A tyrosine on one of the target's helices offers a binder two things at once: an aromatic ring to lean against and a hydroxyl for hydrogen bonding. Nearby lie a methionine and several lysines and arginines. The target is the epsilon subunit of DNA polymerase III from Bacillales, or possibly one domain of it, and the design is a helical minibinder of 75 residues.

Target sequence: MIHWVKQMSEKFSIPLVTSLNPNSFEHHSFMRQLQKDLKAQKPMNTPLQSLKITVIDFETSGFYPTGGDEILSIGAVKIRNGDVKYDETFYETIQTPELLTDDIASLTGLSAADLAEGKPLKTTLRAFYQFVGTDLLVAHHSGHEKAFLQQASHRVFGHSMRHRLLDTSFLYRAACHHTSKKTLEECCNYYRIPVEGRHHALSDAFLAARLWSASLRDVLDQGLLNLSDVYTYLSRSRIL

Starting binder: DEEEEEDAADELEEALLSDGPEGMARAALAFKKRARARGKTVTDEQMFRIFKKATGNKELAKILFDEYMELYGNQ

This is the structural model for those sequences.
């Protein structure tokens, strides 16, 4: 339909009627293809080093995505062949300066000016999904990112996306033989990863990515070769 | 139907990766309920085959299948 309208507009030099939002049409086509490509992924038995991973972190206005809290900034970095790709990054602030409280500004270092220079959520989320592609997502305390991403995607696109999202603890627990809950700082200290820039979305994504990469080396050394092996190991450890 | 079992296995794998073992169990129950609505019965043996396909690992499949049976075996 929109293709026909554009062809007629060009052929007869008729201005395109803008009752159809071209960005909405492009979003539907891109998102539909992305969902199809995600369904084709089979990560459970893929070698761990071969997994294509994007590590993510969000700074948010609070803890309740269904209670009015929103994403303020998105940071992400790629892992390829088990290595953190420091030149393949994503960082955007979202244009919602009215949601920035003094407590959040103090914690995150974000200013109202930073957020005012940001982009609308729809623009940012589309760019984020273009950056991520079909990658497996990883986050530290991933339930937070999952909840905010699901809510934001539903609000912007009318549906959730089907990306798989794992917690850094998935590998870390296997690598370090500990079951206790640990902060990002504690996990990084164990691996002697310098902890700098906490509560900045890109800095925290780098820390989580370094943690994943270090944990990956340890689980590979233990002979755990794919996600199925790691799940089996963790399940046995809980039983014993 | 073998194609139906493959589709179910894909759904269970996705649920395991995204929502953990409990999410996988919910996906398995949902499959069983959809099959029942079409007049089909999913046997425990058939469900275990689906778990094996989803995990690619017989030992893991048994652990996760036993958890599913604990949660939903009577439904």
């Amino acid at each position: 339909m929109i293709h026909w309208v554009k062809q007629m507009s060009e052929k007869f030099s008729i201005p395109l009627v803008t009752s159809l939002n071209p960005n909405s049409f492009e979003h539907h086509s891109f998102m539909r293809q992305l969902q199809k490509d995600l369904k084709a992924q089979k990560p459970m038995n893929t070698p761990l080093q071969s997994l294509k991973i994007t590590v993510i972190d969000f700074e948010t206005s609070g803890f309740y995505p269904t209670g009015g809290d929103e994403i303020l900034s998105i940071g992400a970095v790629k892992i390829r062949n088990g290595d953190v790709k420091y030149d393949e990054t994503f960082y955007e602030t979202i244009q919602t300066p009215e949601l920035l409280t003094d407590d959040i500004a103090s914690l995150t270092g974000l200013s109202a000016a930073d957020l005012a220079e940001g982009k609308p959520l729809k623009t940012t989320l589309r760019a984020f999904y273009q950056f991520v592609g079909t990658d497996l997502l990883v986050a530290h305390h991933s339930g937070h990112e999952k909840a905010f991403l699901q809510q934001a995607s539903h609000r912007v696109f009318g549906h959730s996306m089907r990306h798989r999202l794992l917690d850094t603890s998935f590998l870390y627990r296997a690598a370090c033989h500990h079951t206790s809950k640990k902060t990002l700082e504690e996990c990084c200290n164990y691996y002697r990863i310098p902890v700098e820039g906490r509560h900045h979305a890109l800095s925290d994504a780098f820390l989580a990515a370094r943690l994943w990469s270090a944990s990956l080396r340890d689980v590979l050394d233990q002979g755990l070769l794919n996600l199925s092996d790691v799940y089996t190991y963790l399940s046995r450890s809980r039983i014993l | 139907d073998e194609e139906e079992e493959e589709d179910a296995a894909d759904e269970l794998e996705e649920a395991l990766l995204s929502d953990g073992p409990e999410g996988m169990a919910r996906a398995a129950l949902a499959f069983k309920k959809r099959a029942r609505a079409r007049g089909k019965t999913v046997t425990d043996e058939q469900m275990f085959r689906i778990f094996k396909k989803a995990t690619g690992n017989k030992e893991l499949a048994k652990i996760l299948f036993d958890e599913y049976m604990e949660l939903y075996g009577n439904q």

All structures and outcomes here are computed, with no assay behind them. Each mutant is compared with its parent, the best design so far.

Should the binder's Ile63Leu go into affinity maturation? Prediction: optional; binding seems unaffected. Ile63, on the fourth helix, rests against the target's Ser235, while leucine only grazes Thr232 and Arg236. The two side chains share size and greasiness, which may be enough here. The parent keeps isoleucine.

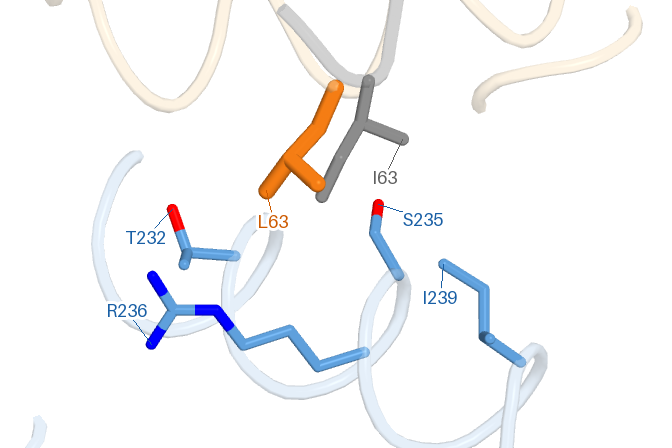
Ile63Leu near the target's Thr232, Ser235 and Arg236, with the old side chain gray, the new one orange and target residues blue. Throughout, dashed lines are the polar contacts of just the one model drawn; the description keeps to bonds found in a majority of the models.

Does Leu60Asp retain, exceed or fall short of the parent's binding? Prediction: it falls short. Leu60, on the same helix, nestles against the target's Tyr231 and Thr232. The mutant has no reliable pose, but a charge is probably costly where a hydrocarbon covered the ring.

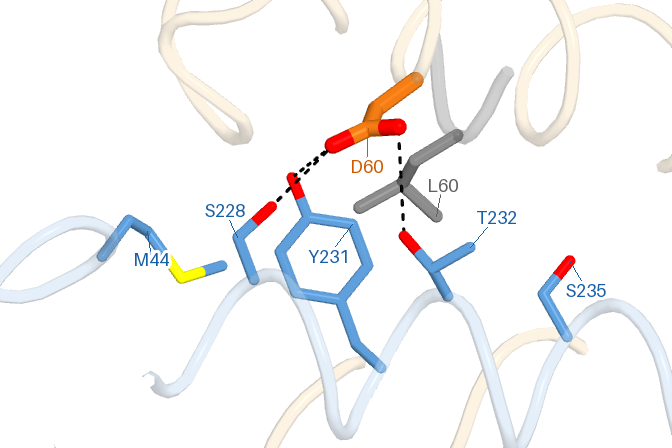
Leu60Asp with the target's Met44, Tyr231 and Thr232.

Is binding lower or higher after Ser18Gln? Prediction: neither; essentially the same. Ser18, on the first helix, hydrogen-bonds through its backbone to the target's Lys146. Glutamine could keep such a bond, though its pose is too uncertain to tell. Serine stays.

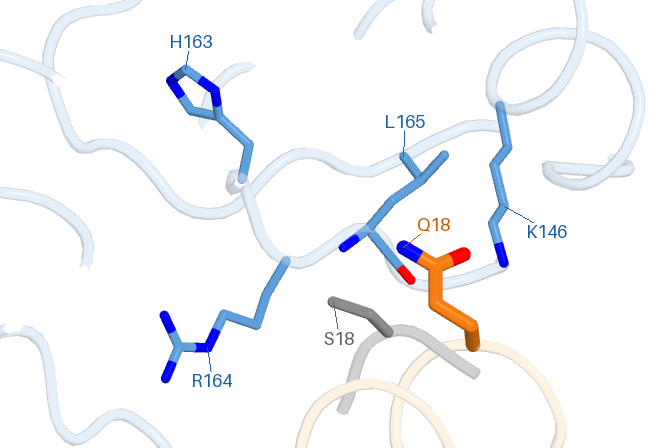
Ser18Gln with the target's Lys146, Arg164 and Leu165.

Is Thr55Asn worth taking into affinity maturation? Prediction: no; it seems to undermine binding. Thr55, on the third helix, makes a backbone hydrogen bond to the target's Ser228. Asparagine has the same backbone atoms and the mutant cannot be placed with confidence, so the contacts leave this loss unexplained.

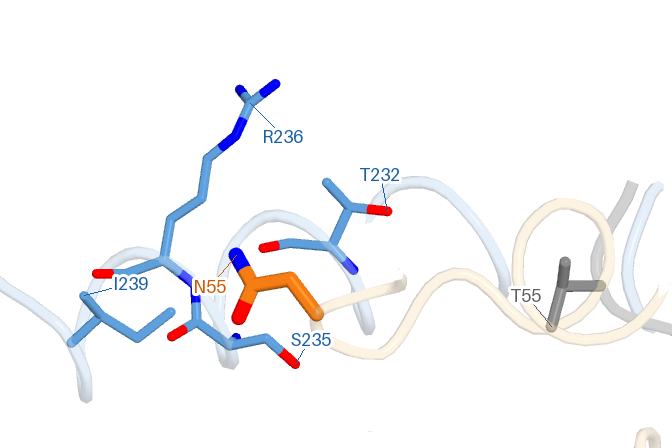
Thr55Asn laid onto the parent's pose, with the target's Thr232, Ser235 and Arg236.

How does Ser18Tyr measure up to the parent? Prediction: its binding falls short. No dependable pose shows what becomes of the bond to the target's Lys146. A rigid ring may be hard to accommodate where serine and flexible glutamine both serve.

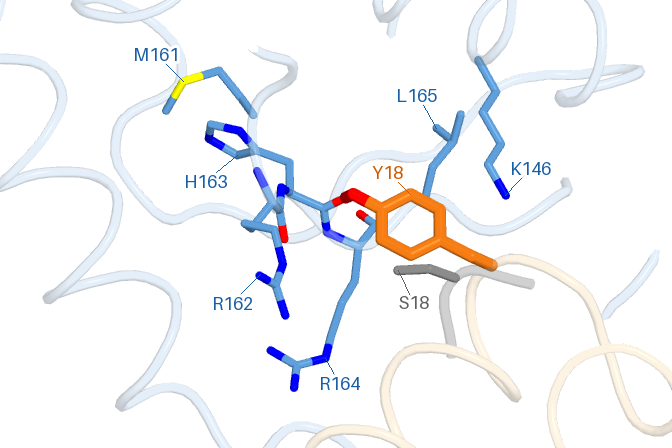
Ser18Tyr with the target's Lys146 and the stretch from Met161 to Leu165.

Does Ser18Leu lower or raise binding? Prediction: it lowers it. Again the pose is unresolved. Leucine is similar in size to the tolerated glutamine, so bulk alone is an unlikely cause. Taken together, these mutants suggest that the spot beside the target's Lys146 prefers polar side chains without a large hydrophobic surface.

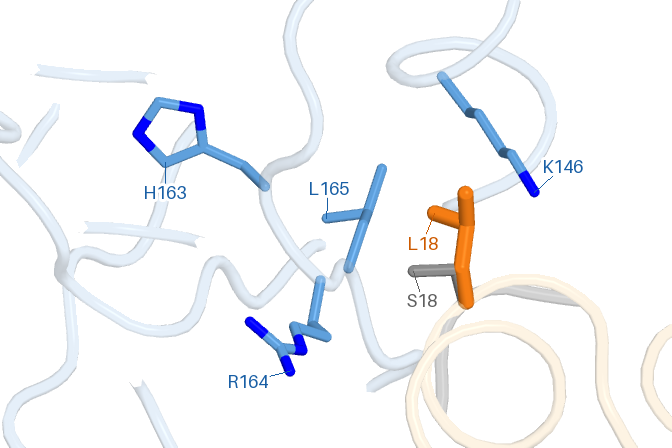
Ser18Leu laid onto the parent's pose, with the target's Lys146, Arg164 and Leu165.

Should Leu60Ser be carried forward? Prediction: no; binding appears to suffer. Serine is too short to cover the target's Tyr231 and Thr232 as leucine does, and no trustworthy pose emerges. Since neutral serine and charged aspartate both lose ground, the shared cause is probably the missing hydrophobic contact.

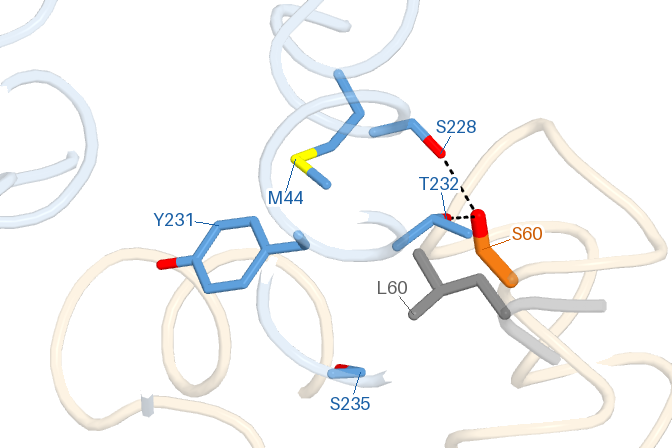
Leu60Ser with the target's Met44, Tyr231 and Thr232.

Does Asn57Tyr match, beat or trail the parent? Prediction: it trails in binding. Asn57, in the loop before the fourth helix, hydrogen-bonds to the target's Thr232. The mutant's placement is uncertain, but a long aromatic side chain may be unable to stand in for a compact amide in this turn.

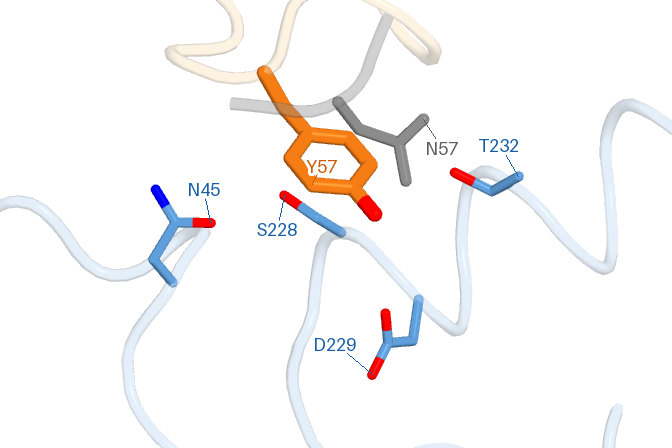
Asn57Tyr with the target's Asn45, Ser228 and Thr232.

Is binding weaker or stronger after Glu13Ala? Prediction: weaker. Glu13, on the first helix, lies against the target's Met44 and hydrogen-bonds to its backbone. Alanine has neither the reach nor the polar tip for that double job, a likely explanation even without a firm pose.

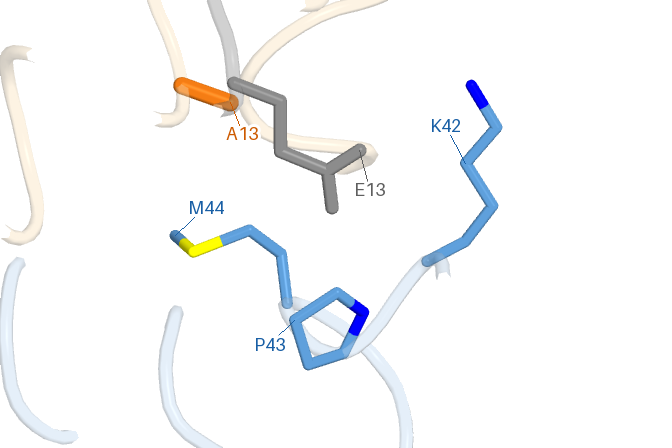
Glu13Ala with the target's Lys42, Pro43 and Met44.

Does Glu59Lys belong in affinity maturation? Prediction: yes; it seems to boost binding. On the fourth helix, a salt bridge to the target's Arg236 gives way to two positive charges close together, which hardly explains a gain.

The benefit may come from shifts elsewhere. The binder's Leu17 now touches Tyr231 and hydrogen-bonds to it through the backbone, and Gly56 makes a backbone bond to the target's Asn45. Meanwhile, Leu16 loses its backbone bond to Tyr231, and Glu13 no longer lies against Met44. This mutant becomes the parent.

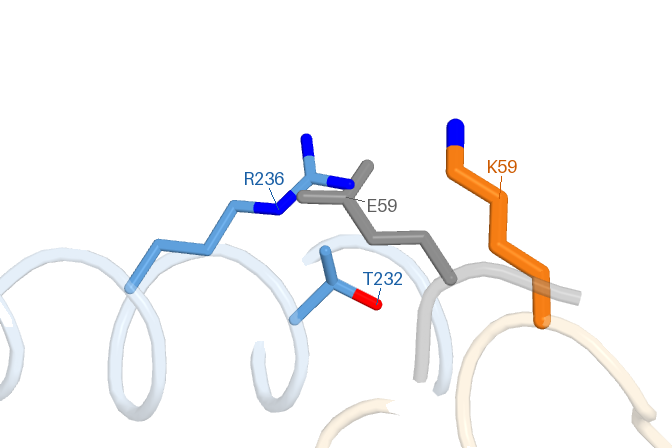
Glu59Lys with the target's Thr232 and Arg236.

Does Leu16Val retain, exceed or fall short of this parent's binding? Prediction: it falls far short. Leu16, on the first helix, fits against the target's Met44 and Tyr231. Valine is shorter and less comfortable in a helix, so it may fail to span the two, although the mutant's pose is unreliable.

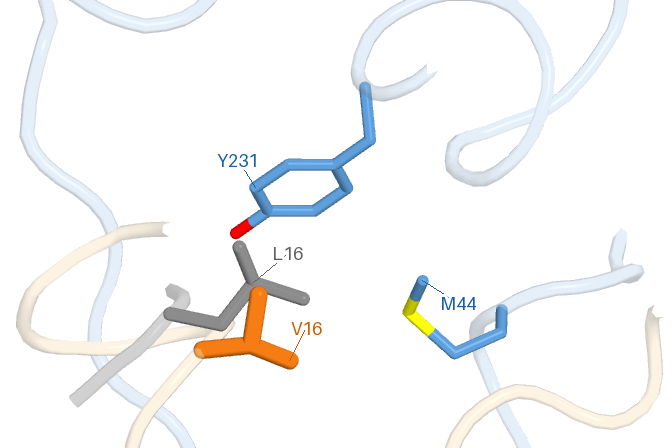
Leu16Val with the target's Met44 and Tyr231.

Which way does binding move after Lys59Val? Prediction: much lower. Valine removes the like charge beside the target's Arg236, yet the complex no longer settles into a clear pose. Both glutamate and lysine are long, polar and at home in helices, and those traits may matter more here than the sign of the charge.

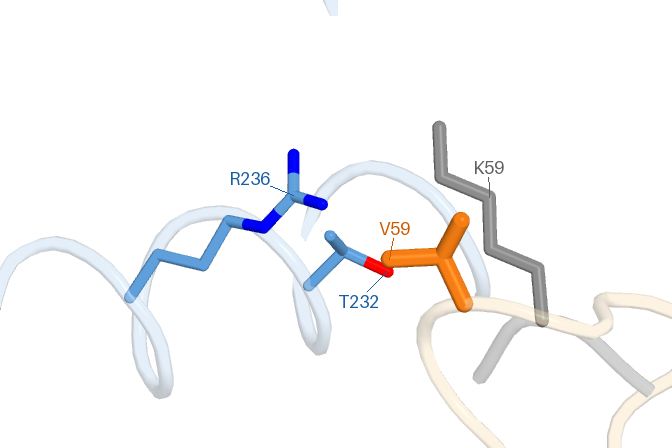
Lys59Val with the target's Thr232 and Arg236.

Should Glu67Met go into affinity maturation? Prediction: yes; it seems to boost binding greatly. In the parent, Glu67 on the fourth helix hydrogen-bonds to the target's Ser235. Methionine instead lies against Ser235 and Leu240, where a flexible, nonpolar chain plausibly suits the leucine better than a carboxylate does.

Elsewhere, the binder's Glu22 meets Leu240, Glu70 forms a salt bridge with Arg238, and Leu16 regains its backbone bond to Tyr231, while Asn57 loses a hydrogen bond to Ser228. Met67 joins Lys59 in the parent.

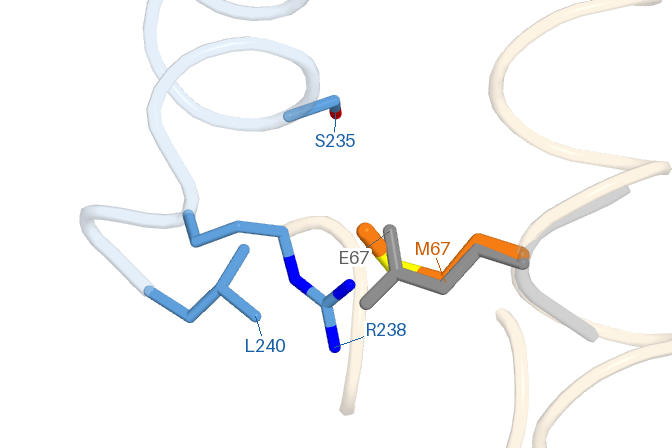
Glu67Met with the target's Ser235, Arg238 and Leu240.

How does Glu22His compare with the parent? Prediction: its binding falls far short. Glu22, on the second helix, leans on the target's Leu240, whereas histidine only brushes it. The binder's Met67 also loses Ser235 and Leu240, and Leu17 loses a backbone-to-backbone bond with the target's Asp167. The ring seems to unsettle the fit well beyond its own position.

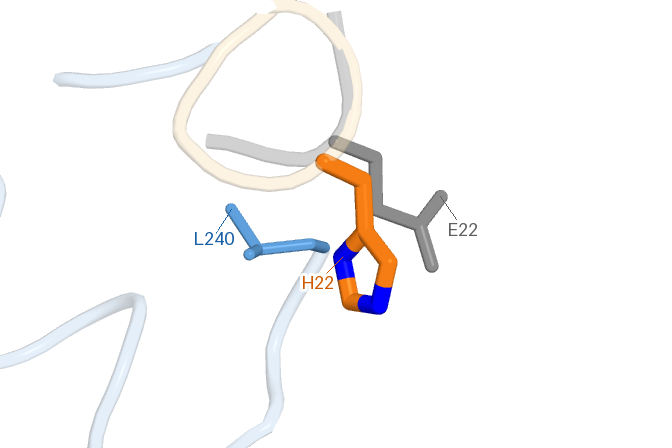
Glu22His with the target's Leu240.

Is binding lower or higher after Glu14Met? Prediction: higher. In the parent, Glu14 on the first helix touches the target's Lys146, forms a salt bridge with it and hydrogen-bonds to Gln150. Methionine settles against Arg162 and Arg164 instead, probably exploiting the hydrocarbon stems of those arginines.

The binder also gains salt bridges from Asp7 to Lys39 and from Asp10 to Arg164, and Glu13 returns to Met44. In exchange, Glu22 leaves Leu240, Leu60 leaves Met44 and Met67 leaves Ser235. Met14 is carried forward.

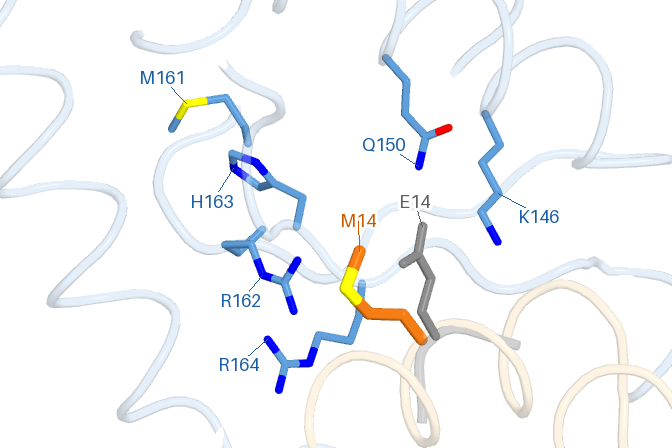
Glu14Met with the target's Lys146, Gln150, Arg162 and Arg164.

Is Glu45Lys worth adding? Prediction: optional; binding seems unchanged. This position on the binder's third helix makes no lasting contact with the target as either residue. The salt bridge from Asp7 to the target's Lys39 disappears at no evident cost, and the parent keeps glutamate.

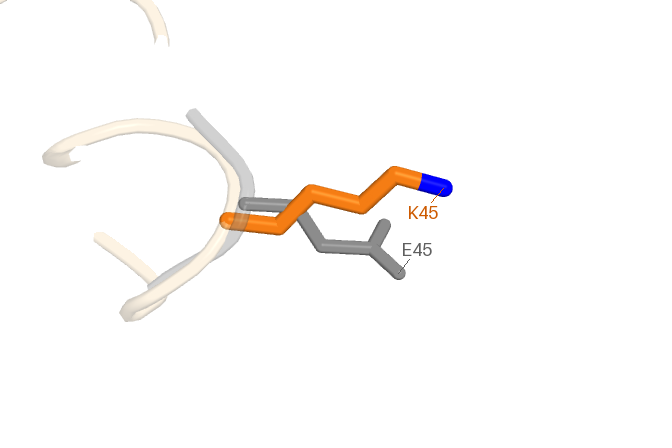
Glu45Lys, with no target residue close enough to be drawn.

The best design combines Glu14Met, Glu59Lys and Glu67Met. It is predicted to bind far better than the starting binder, with a confidently modelled interface.

Final binder: DEEEEEDAADELEMALLSDGPEGMARAALAFKKRARARGKTVTDEQMFRIFKKATGNKKLAKILFDMYMELYGNQ

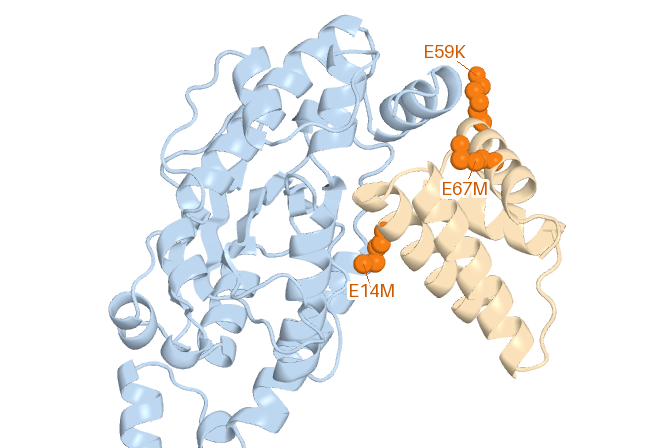
The final complex, with the target pale blue, the binder pale orange and the side chains that differ from the start as orange spheres.

For this target, the predictions favor a hydrophobic core around Tyr231 and Met44. The binder's Leu16 and Leu17 reach both, and Leu60 covers Tyr231 and Thr232. Around that core they favor Glu13 against Met44 and Arg164, methionine at 14 along Arg162 and Arg164, and a polar residue at 18, where serine bonds to Lys146, Ser142 and Leu165. The acidic Asp10 and Asp19 pair with the target's Arg164 and Lys146, though these were never varied.

Toward the other end of the binder, the predictions favor keeping Thr55 and Asn57, with lysine at 59 and methionine at 67, although those last two make no steady target contact in the final model. Position 63 accepts isoleucine or leucine, and 45 accepts either charge. The changes they disfavor are shortening 13 or 16, putting a small polar residue at 60, placing leucine or tyrosine at 18, introducing histidine at 22 or tyrosine at 57, and using valine at 59.